The target was a deacetylase sirtuin-type domain-containing protein from Syntrophorhabdaceae.

Target sequence: MADNATDRTNIEHSETAQRYDRLRKSIPFIRKPNVLLLTCGISGTFPNEVPLILQMVKEFDAFNEGNDPWNEHDFGAFDFRGEMIFWKIDDHKGHEGYELVLTVMLASEY

Starting nanobody (VHH), numbered sequentially along the chain: QVQLQESGGGLVQAGGSLRLSCAASGTIFSLLSVGWYRQAPGKERELVAGITSSGWIVYADSVKSRFTISRDNAKNTVYLQMNSLKPEDTAVYYCAAFPEDDPDTDYWGQGTQVTVSS

Modelled complex:
Amino acid sequence: MADNATDRTNIEHSETAQRYDRLRKSIPFIRKPNVLLLTCGISGTFPNEVPLILQMVKEFDAFNEGNDPWNEHDFGAFDFRGEMIFWKIDDHKGHEGYELVLTVMLASEY
Amino acid sequence: QVQLQESGGGLVQAGGSLRLSCAASGTIFSLLSVGWYRQAPGKERELVAGITSSGWIVYADSVKSRFTISRDNAKNTVYLQMNSLKPEDTAVYYCAAFPEDDPDTDYWGQGTQVTVSS
């Protein structure tokens, strides 16, 4: 009999992707126990463009096997005015009072 | 110290319309982001629509084009116009206010029931 563990893993990844997408698409209305973090690099380099950067994070859909091999939608990268911007979602599972943490940063801060 | 009072809920037939109001008191309304959330029995609370003090508006995909959020700073009130209502819109709707200068503080209303019958 073939083992169906792979099929259950794919179902969990789809549910994770939907959960992470709901978080990202709720920008700028991310509230505890979830949090949106902007690094000093973002706020320092682009102090007047944060809303535009956040809109690009919100609308990101360029997932592929190379950048999202687990189909979880937990990381993305895009170019903004010559800088590579990263965003990522980490599941803290309630540790320190946080569930999901969405971080937006320069690639150089990674 | 923000107090929020929701109104405008009730029973409505599918395809109908309702207008929810969220009146805020006790603080500077123009510095608040305001969101409408809903929670059906057995489901998680979800953001329906939000509007920041600068006018950035967000809608959940499930209500986009059917619902319209707006704010009237002179009346310290945020509205949710709900058109083309569906039975799946049935929930308790909560208004929430978030001071933009204090991101750890949330204010919530008591909720207003919306019931959409087929």

None of this was measured: every structure and every effect on binding was predicted.

The first step was Ser33Leu, in the binder's CDR1, and the model suggested that it left affinity for the target lower than before. Ser33 had rested against the target's Phe29, an aromatic residue in a loop. With leucine there, the binder could no longer be placed on the target with confidence. A greasy side chain might look like a natural partner for a phenyl ring, but leucine is much bigger than serine and probably lacked room. The starting design remained the parent sequence, meaning the best so far and the base for the next mutation.

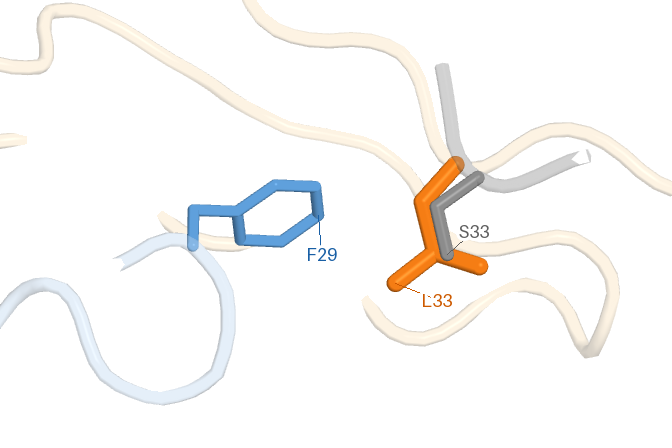
Ser33Leu beside the target's Phe29, with the old side chain in gray, the new one in orange and the target in blue. Each close-up shows one of several predicted models, with close polar atoms joined by dashes; some don't hold up in repeat predictions, and the text doesn't count them.

The Val34Gly form of the binder, changed one position further along CDR1, was predicted to grip the target less tightly. Val34 had only grazed the target's Phe29, yet without it no reliable binding mode emerged. Such a faint contact hardly explained the loss. This position usually points into a nanobody's core, so glycine may have left a cavity and loosened the support for CDR1. The mutation was dropped.

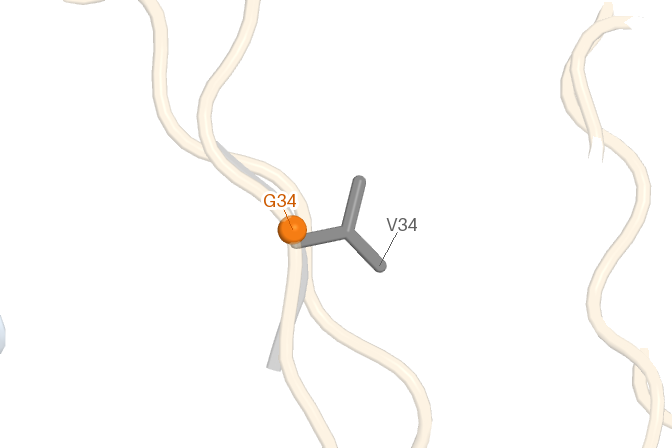
Val34Gly, with no target residue near enough to be drawn.

Relative to the parent sequence, Ser33Val seemed in the model to disfavor complex formation. As with leucine, the serine's contact with the target's Phe29 gave way to an uncertain placement of the whole binder. Valine is the smaller of the two, but it branches right next to the backbone. Together the results suggested that this spot needed a small side chain, or perhaps the hydroxyl itself, and Ser33 stayed.

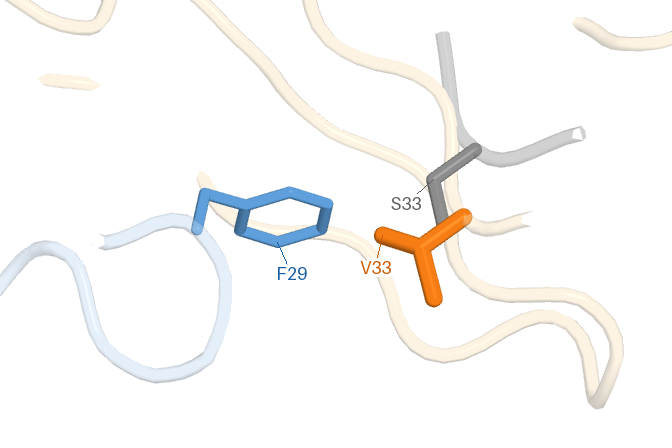
Ser33Val next to the target's Phe29.

Next came Val58Asn + Pro103Glu, in CDR2 and CDR3 respectively, and the model suggested that the pair raised affinity. The binder's Val58 had simply lain against the target's Phe29. Asn58 kept that contact, touched the target's Lys58, and hydrogen bonded to the backbone of the target's Lys25 and Ile27. An amide suits exposed backbone because it can both donate and accept hydrogen bonds, which valine cannot do.

At binder position 103, glutamate made a backbone hydrogen bond to the target's Arg31, just as proline had. One possible cost was that the binder's Lys64 now sat close to the like-charged Lys58 of the target. The new bonds made Asn58 the more obvious explanation for the gain, but neither mutation was tried alone, so the credit could not be divided. Both went into the parent sequence.

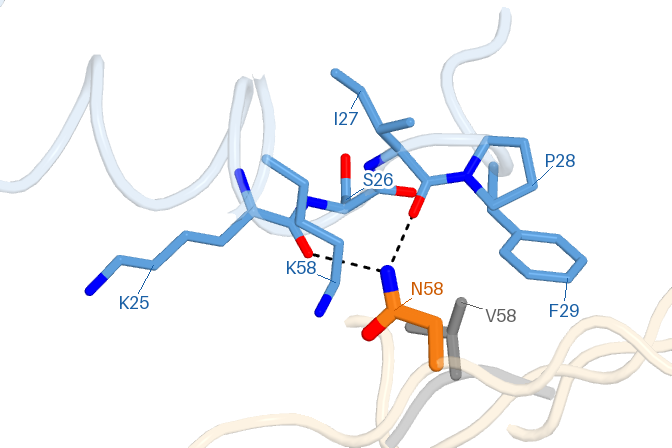
Val58Asn with the target's Lys25, Ser26, Ile27, Pro28, Phe29 and Lys58.

The Pro99Leu form, altered in CDR3, was computed to hold the target more tightly. Neither proline nor leucine made a lasting contact with the target, and the differences all appeared elsewhere. In the binder's framework, Tyr37 gained a hydrogen bond to the backbone of the target's Phe29, and Glu44 formed a salt bridge with Arg19 on a target helix. Meanwhile the binder's Glu103 and Thr105 lost their backbone hydrogen bonds to the target's Arg31. Proline restricts the backbone, so replacing it may have let CDR3 shift and the framework settle closer. Leu99 was carried forward.

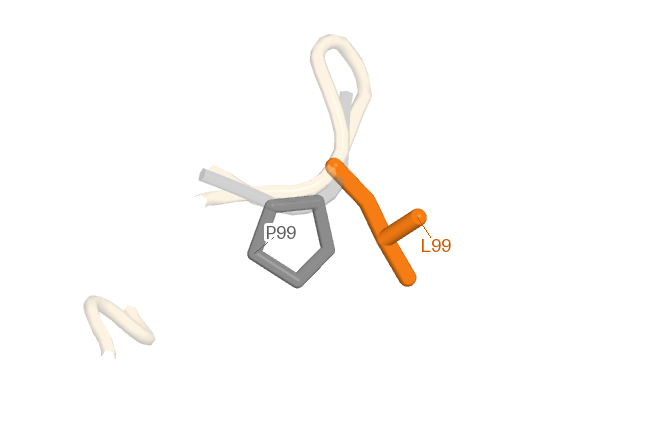
Pro99Leu, with no target residue close enough to appear.

Against this parent sequence, Gly50Ile + Thr52Leu in CDR2 was predicted to disfavor complex formation strongly. The binder's Gly50 had just brushed the target's Phe29, while Thr52 had sat firmly against it. With both enlarged, the model found no convincing arrangement for the complex. Crowding around the ring was a plausible cause, though either mutation could have been responsible. Neither was kept.

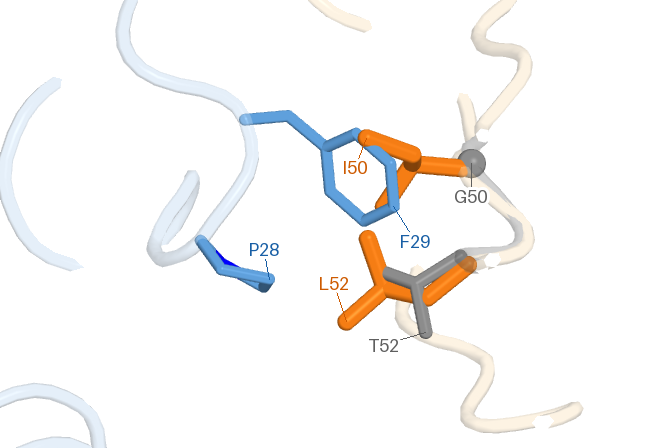
Gly50Ile + Thr52Leu laid onto the parent's pose, with the target's Pro28 and Phe29.

Gly50Trp on its own left the modelled affinity far lower than before. The glycine's light contact with the target's Phe29 was gone, along with any dependable placement of the binder. This time the loss could be assigned to position 50. Glycine probably mattered for the space it left for the target's ring, which an indole would fill, so a residue making little contact could still be hard to replace. The parent sequence stood.

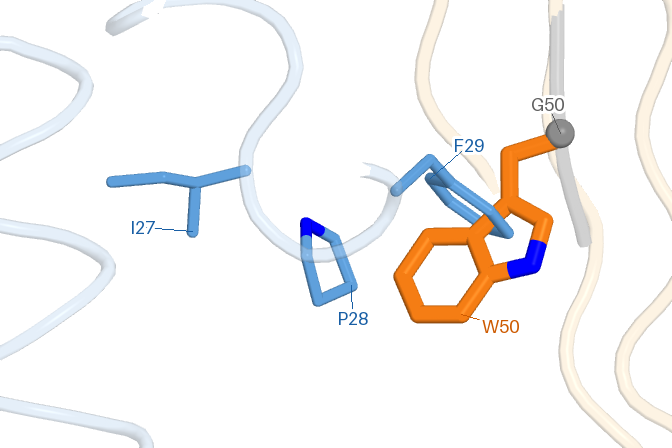
Gly50Trp superimposed on the parent's pose, near the target's Ile27, Pro28 and Phe29.

Back in CDR1, the Val34Met form was expected to grip the target less tightly. Methionine grazed the target's Phe29 much as valine had, but contacts elsewhere fell away. The binder lost the hydrogen bond from Tyr37 to the Phe29 backbone, the salt bridge from Glu44 to the target's Arg19, and the contact of Trp56 with the target's Gln55. Since both a smaller and a longer residue had now fared worse, valine probably gave the internal fit that held the binding face in shape. It was retained.

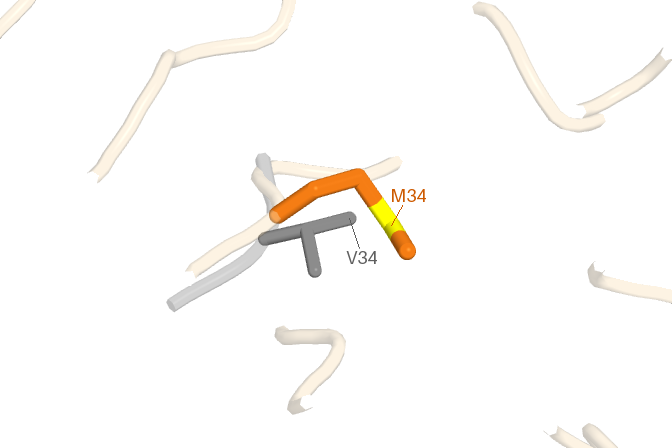
Val34Met, with no target residue within drawing range.

Compared with the parent sequence, Phe98Leu in CDR3 seemed in the prediction to work heavily against complex formation. The binder's Phe98 had lain against both Phe29 and Arg31 of the target, whereas leucine reached only Arg31. The binder's Tyr37 and Trp108 also came against that arginine, but its Glu44 lost the salt bridge to Arg19 and its Asp102 lost a backbone hydrogen bond to Arg31. A phenyl ring can pack with another ring while offering a flat face to an arginine, and being hydrophobic was apparently not enough to do that double job. The mutation was discarded.

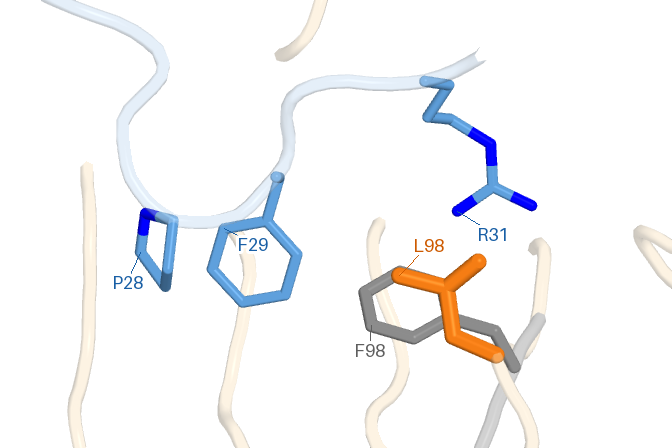
Phe98Leu with the target's Pro28, Phe29 and Arg31.

For Trp56Phe, in CDR2, the model suggested a higher affinity than before. The tryptophan had spread across the target's Ile27, Pro28, Pro51, Leu54 and Gln55, while phenylalanine touched only Pro28. Alongside this, the binder's Asn58 gained a hydrogen bond to the target's Lys58. The smaller ring may have preserved the useful nonpolar contact with the proline while letting its neighbor find a better position. Covering more of the target had evidently not been an advantage here, and Phe56 joined the parent sequence.

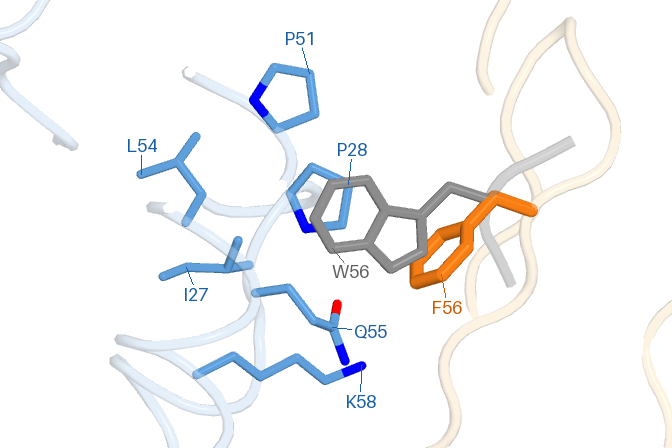
Trp56Phe among the target's Ile27, Pro28, Pro51, Leu54, Gln55 and Lys58.

The Gly50Trp + Thr52Gln form was predicted to grip the target far less tightly. Both original residues had bordered the target's Phe29, and once they were replaced the binder had no well-defined position. Gly50Trp had already done this by itself in an earlier parent, so the step said little about glutamine, except that it did not rescue the tryptophan. The pair was not taken further.

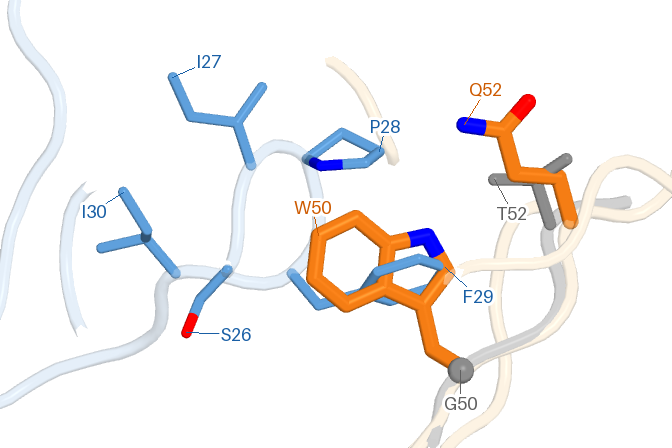
Gly50Trp + Thr52Gln overlaid on the parent's pose, with the target's Ser26, Ile27, Pro28, Phe29 and Ile30.

Phe98Leu was then tried in the parent sequence carrying Phe56, and was computed to disfavor complex formation sharply. Once more leucine kept the contact with the target's Arg31 and gave up Phe29. The binder's Tyr37 and Trp108 again met the arginine, and its Asp102 again lost the backbone hydrogen bond. The Glu44 salt bridge was not among the losses this time, which pointed to the changes around Phe29 and Arg31 as the likelier cause in both cases. Phe98 stayed.

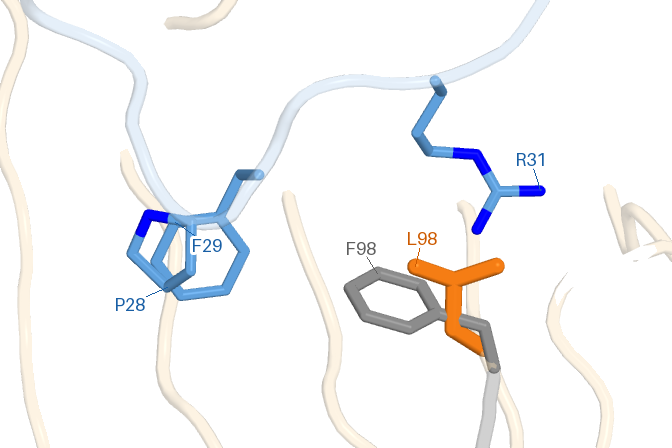
Phe98Leu in the Phe56 background, beside the target's Pro28, Phe29 and Arg31.

With Gly50Ser + Phe98Lys, the model put affinity far below that of the parent sequence. Both positions had touched the target's Phe29, Gly50 only lightly, and the variant could not be docked with any certainty. Lysine removed the aromatic ring and brought a positive charge toward the target's Arg31, which would be expected to repel it. Serine may also have crowded Phe29, but this step could not show whether so small an addition was tolerated. Both mutations were dropped.

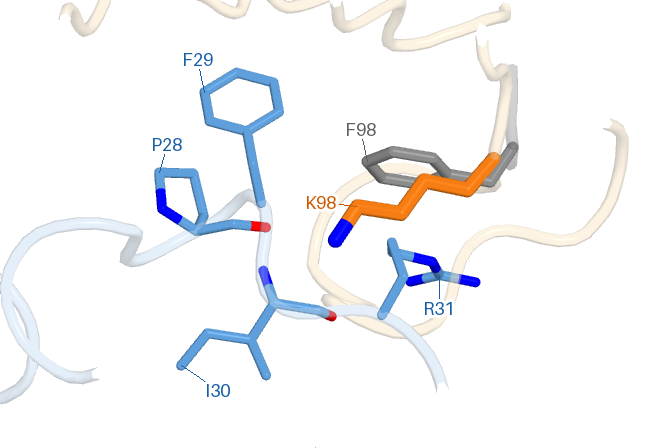
Phe98Lys placed on the parent's pose, with the target's Pro28, Phe29, Ile30 and Arg31.

The Phe56Met form was predicted to grip the target about as tightly as its parent. Methionine lay against the target's Pro28, just as phenylalanine had. This CDR2 position therefore did not seem to need an aromatic ring, and a nonpolar side chain less bulky than tryptophan appeared to be enough. With no clear gain, the parent sequence kept Phe56.

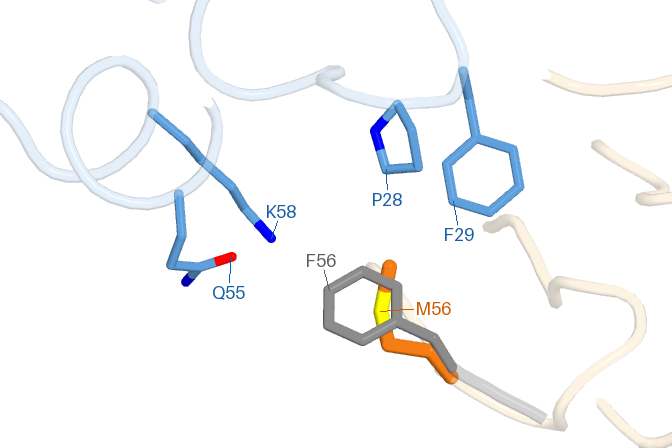
Phe56Met with the target's Pro28, Phe29, Gln55 and Lys58.

Relative to the parent sequence, Phe98Gln appeared in the model to disfavor complex formation. Glutamine lost the target's Phe29 and only skimmed Arg31, which the binder's Tyr37 and Trp108 now contacted. The binder also lost the hydrogen bond from Arg45 to the backbone of the target's Lys32, the salt bridge from Glu46 to the target's Arg22, and the backbone bond from Asp102 to Arg31. This again suggested that the phenyl ring was needed, although the contacts did not explain why the drop was milder than with leucine. The mutation was not kept.

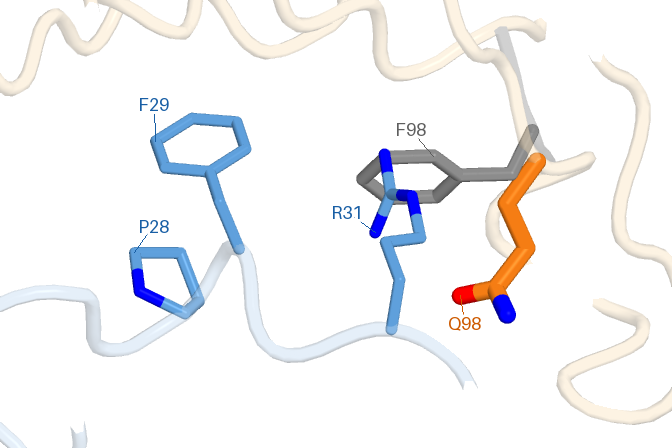
Phe98Gln near the target's Pro28, Phe29 and Arg31.

The model suggested that Thr52Val + Phe98Tyr left affinity much lower than before. The binder's Thr52 and Phe98 had both pressed against the target's Phe29, with Phe98 also meeting Arg31, and the variant yielded no trustworthy complex. Both mutations looked conservative, since valine swaps threonine's hydroxyl for a methyl and tyrosine adds a hydroxyl to the ring. The surroundings of Phe29 may have been sensitive even to such small changes, but the effects could not be separated. The parent sequence was unchanged.

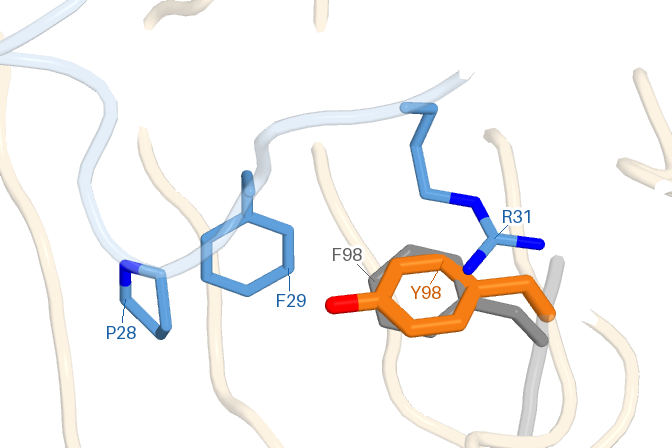
Phe98Tyr with the target's Pro28, Phe29 and Arg31.

The Thr52Trp form was computed to grip the target far less tightly. Where threonine had sat against the target's Phe29, tryptophan lay against Pro28 instead, and the binder's Glu46 lost its salt bridge to the target's Arg22. The indole was probably too large for the threonine's place and may have shifted the binder. Here position 52 was changed alone, which showed that it mattered in its own right, and Thr52 was retained.

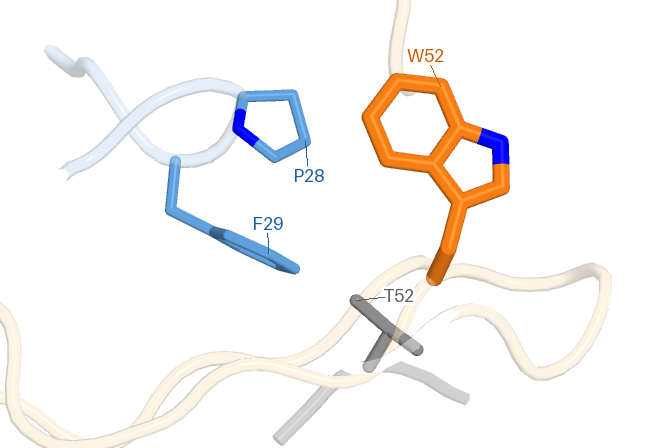
Thr52Trp beside the target's Pro28 and Phe29.

The best design overall carried Trp56Phe + Val58Asn + Pro99Leu + Pro103Glu. It was predicted to bind far better than the starting nanobody, and its interface was modelled with confidence.

Final sequence: QVQLQESGGGLVQAGGSLRLSCAASGTIFSLLSVGWYRQAPGKERELVAGITSSGFINYADSVKSRFTISRDNAKNTVYLQMNSLKPEDTAVYYCAAFLEDDEDTDYWGQGTQVTVSS

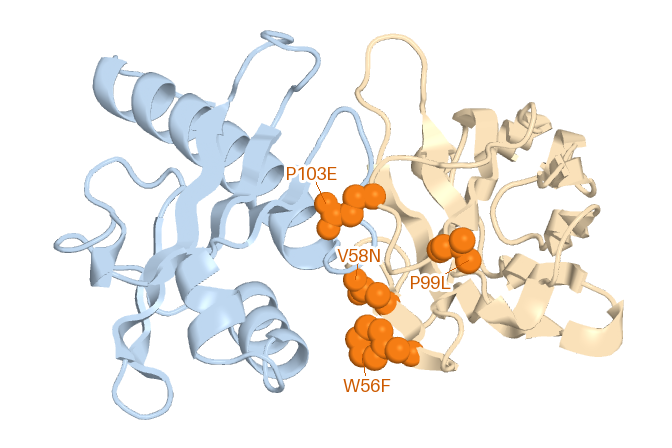
The whole final complex, with the target in pale blue, the binder in pale orange and the side chains that differ from the start as orange spheres.

What the predictions favored above all was a close fit around the target's Phe29 and Arg31. The binder's Phe98 touched both, and no replacement tried matched that plain aromatic ring. Its Leu47, Thr52 and Asn58 also lay against Phe29, while Tyr37 hydrogen bonded to that residue's backbone. Nearby, the predictions favored keeping Ser33 and Thr52 small and polar, Gly50 free of bulk, and Val34 as it was. Binder position 56 did best with phenylalanine or methionine against the target's Pro28. The preferred designs also had an amide at binder position 58, bonding to the target's Lys58 and the backbone of Lys25 and Ile27, and leucine in place of proline at 99.

Around that center, the target presented positive charges, and the favored design met them with acidic side chains. The binder's Glu44 paired with the target's Arg19, Glu46 with Arg22, Asp61 with Lys25, Asp104 with Lys32 and Asp106 with Arg31, though none of these acids was tested by mutation. Backbone hydrogen bonds linked the binder's Arg45 to the target's Lys32 and its Asp102 to Arg31. The things to avoid, as far as the predictions went, were extra bulk at binder positions 33, 50 and 52, a size change at 34, tryptophan at 56, and loss of the phenyl ring at 98.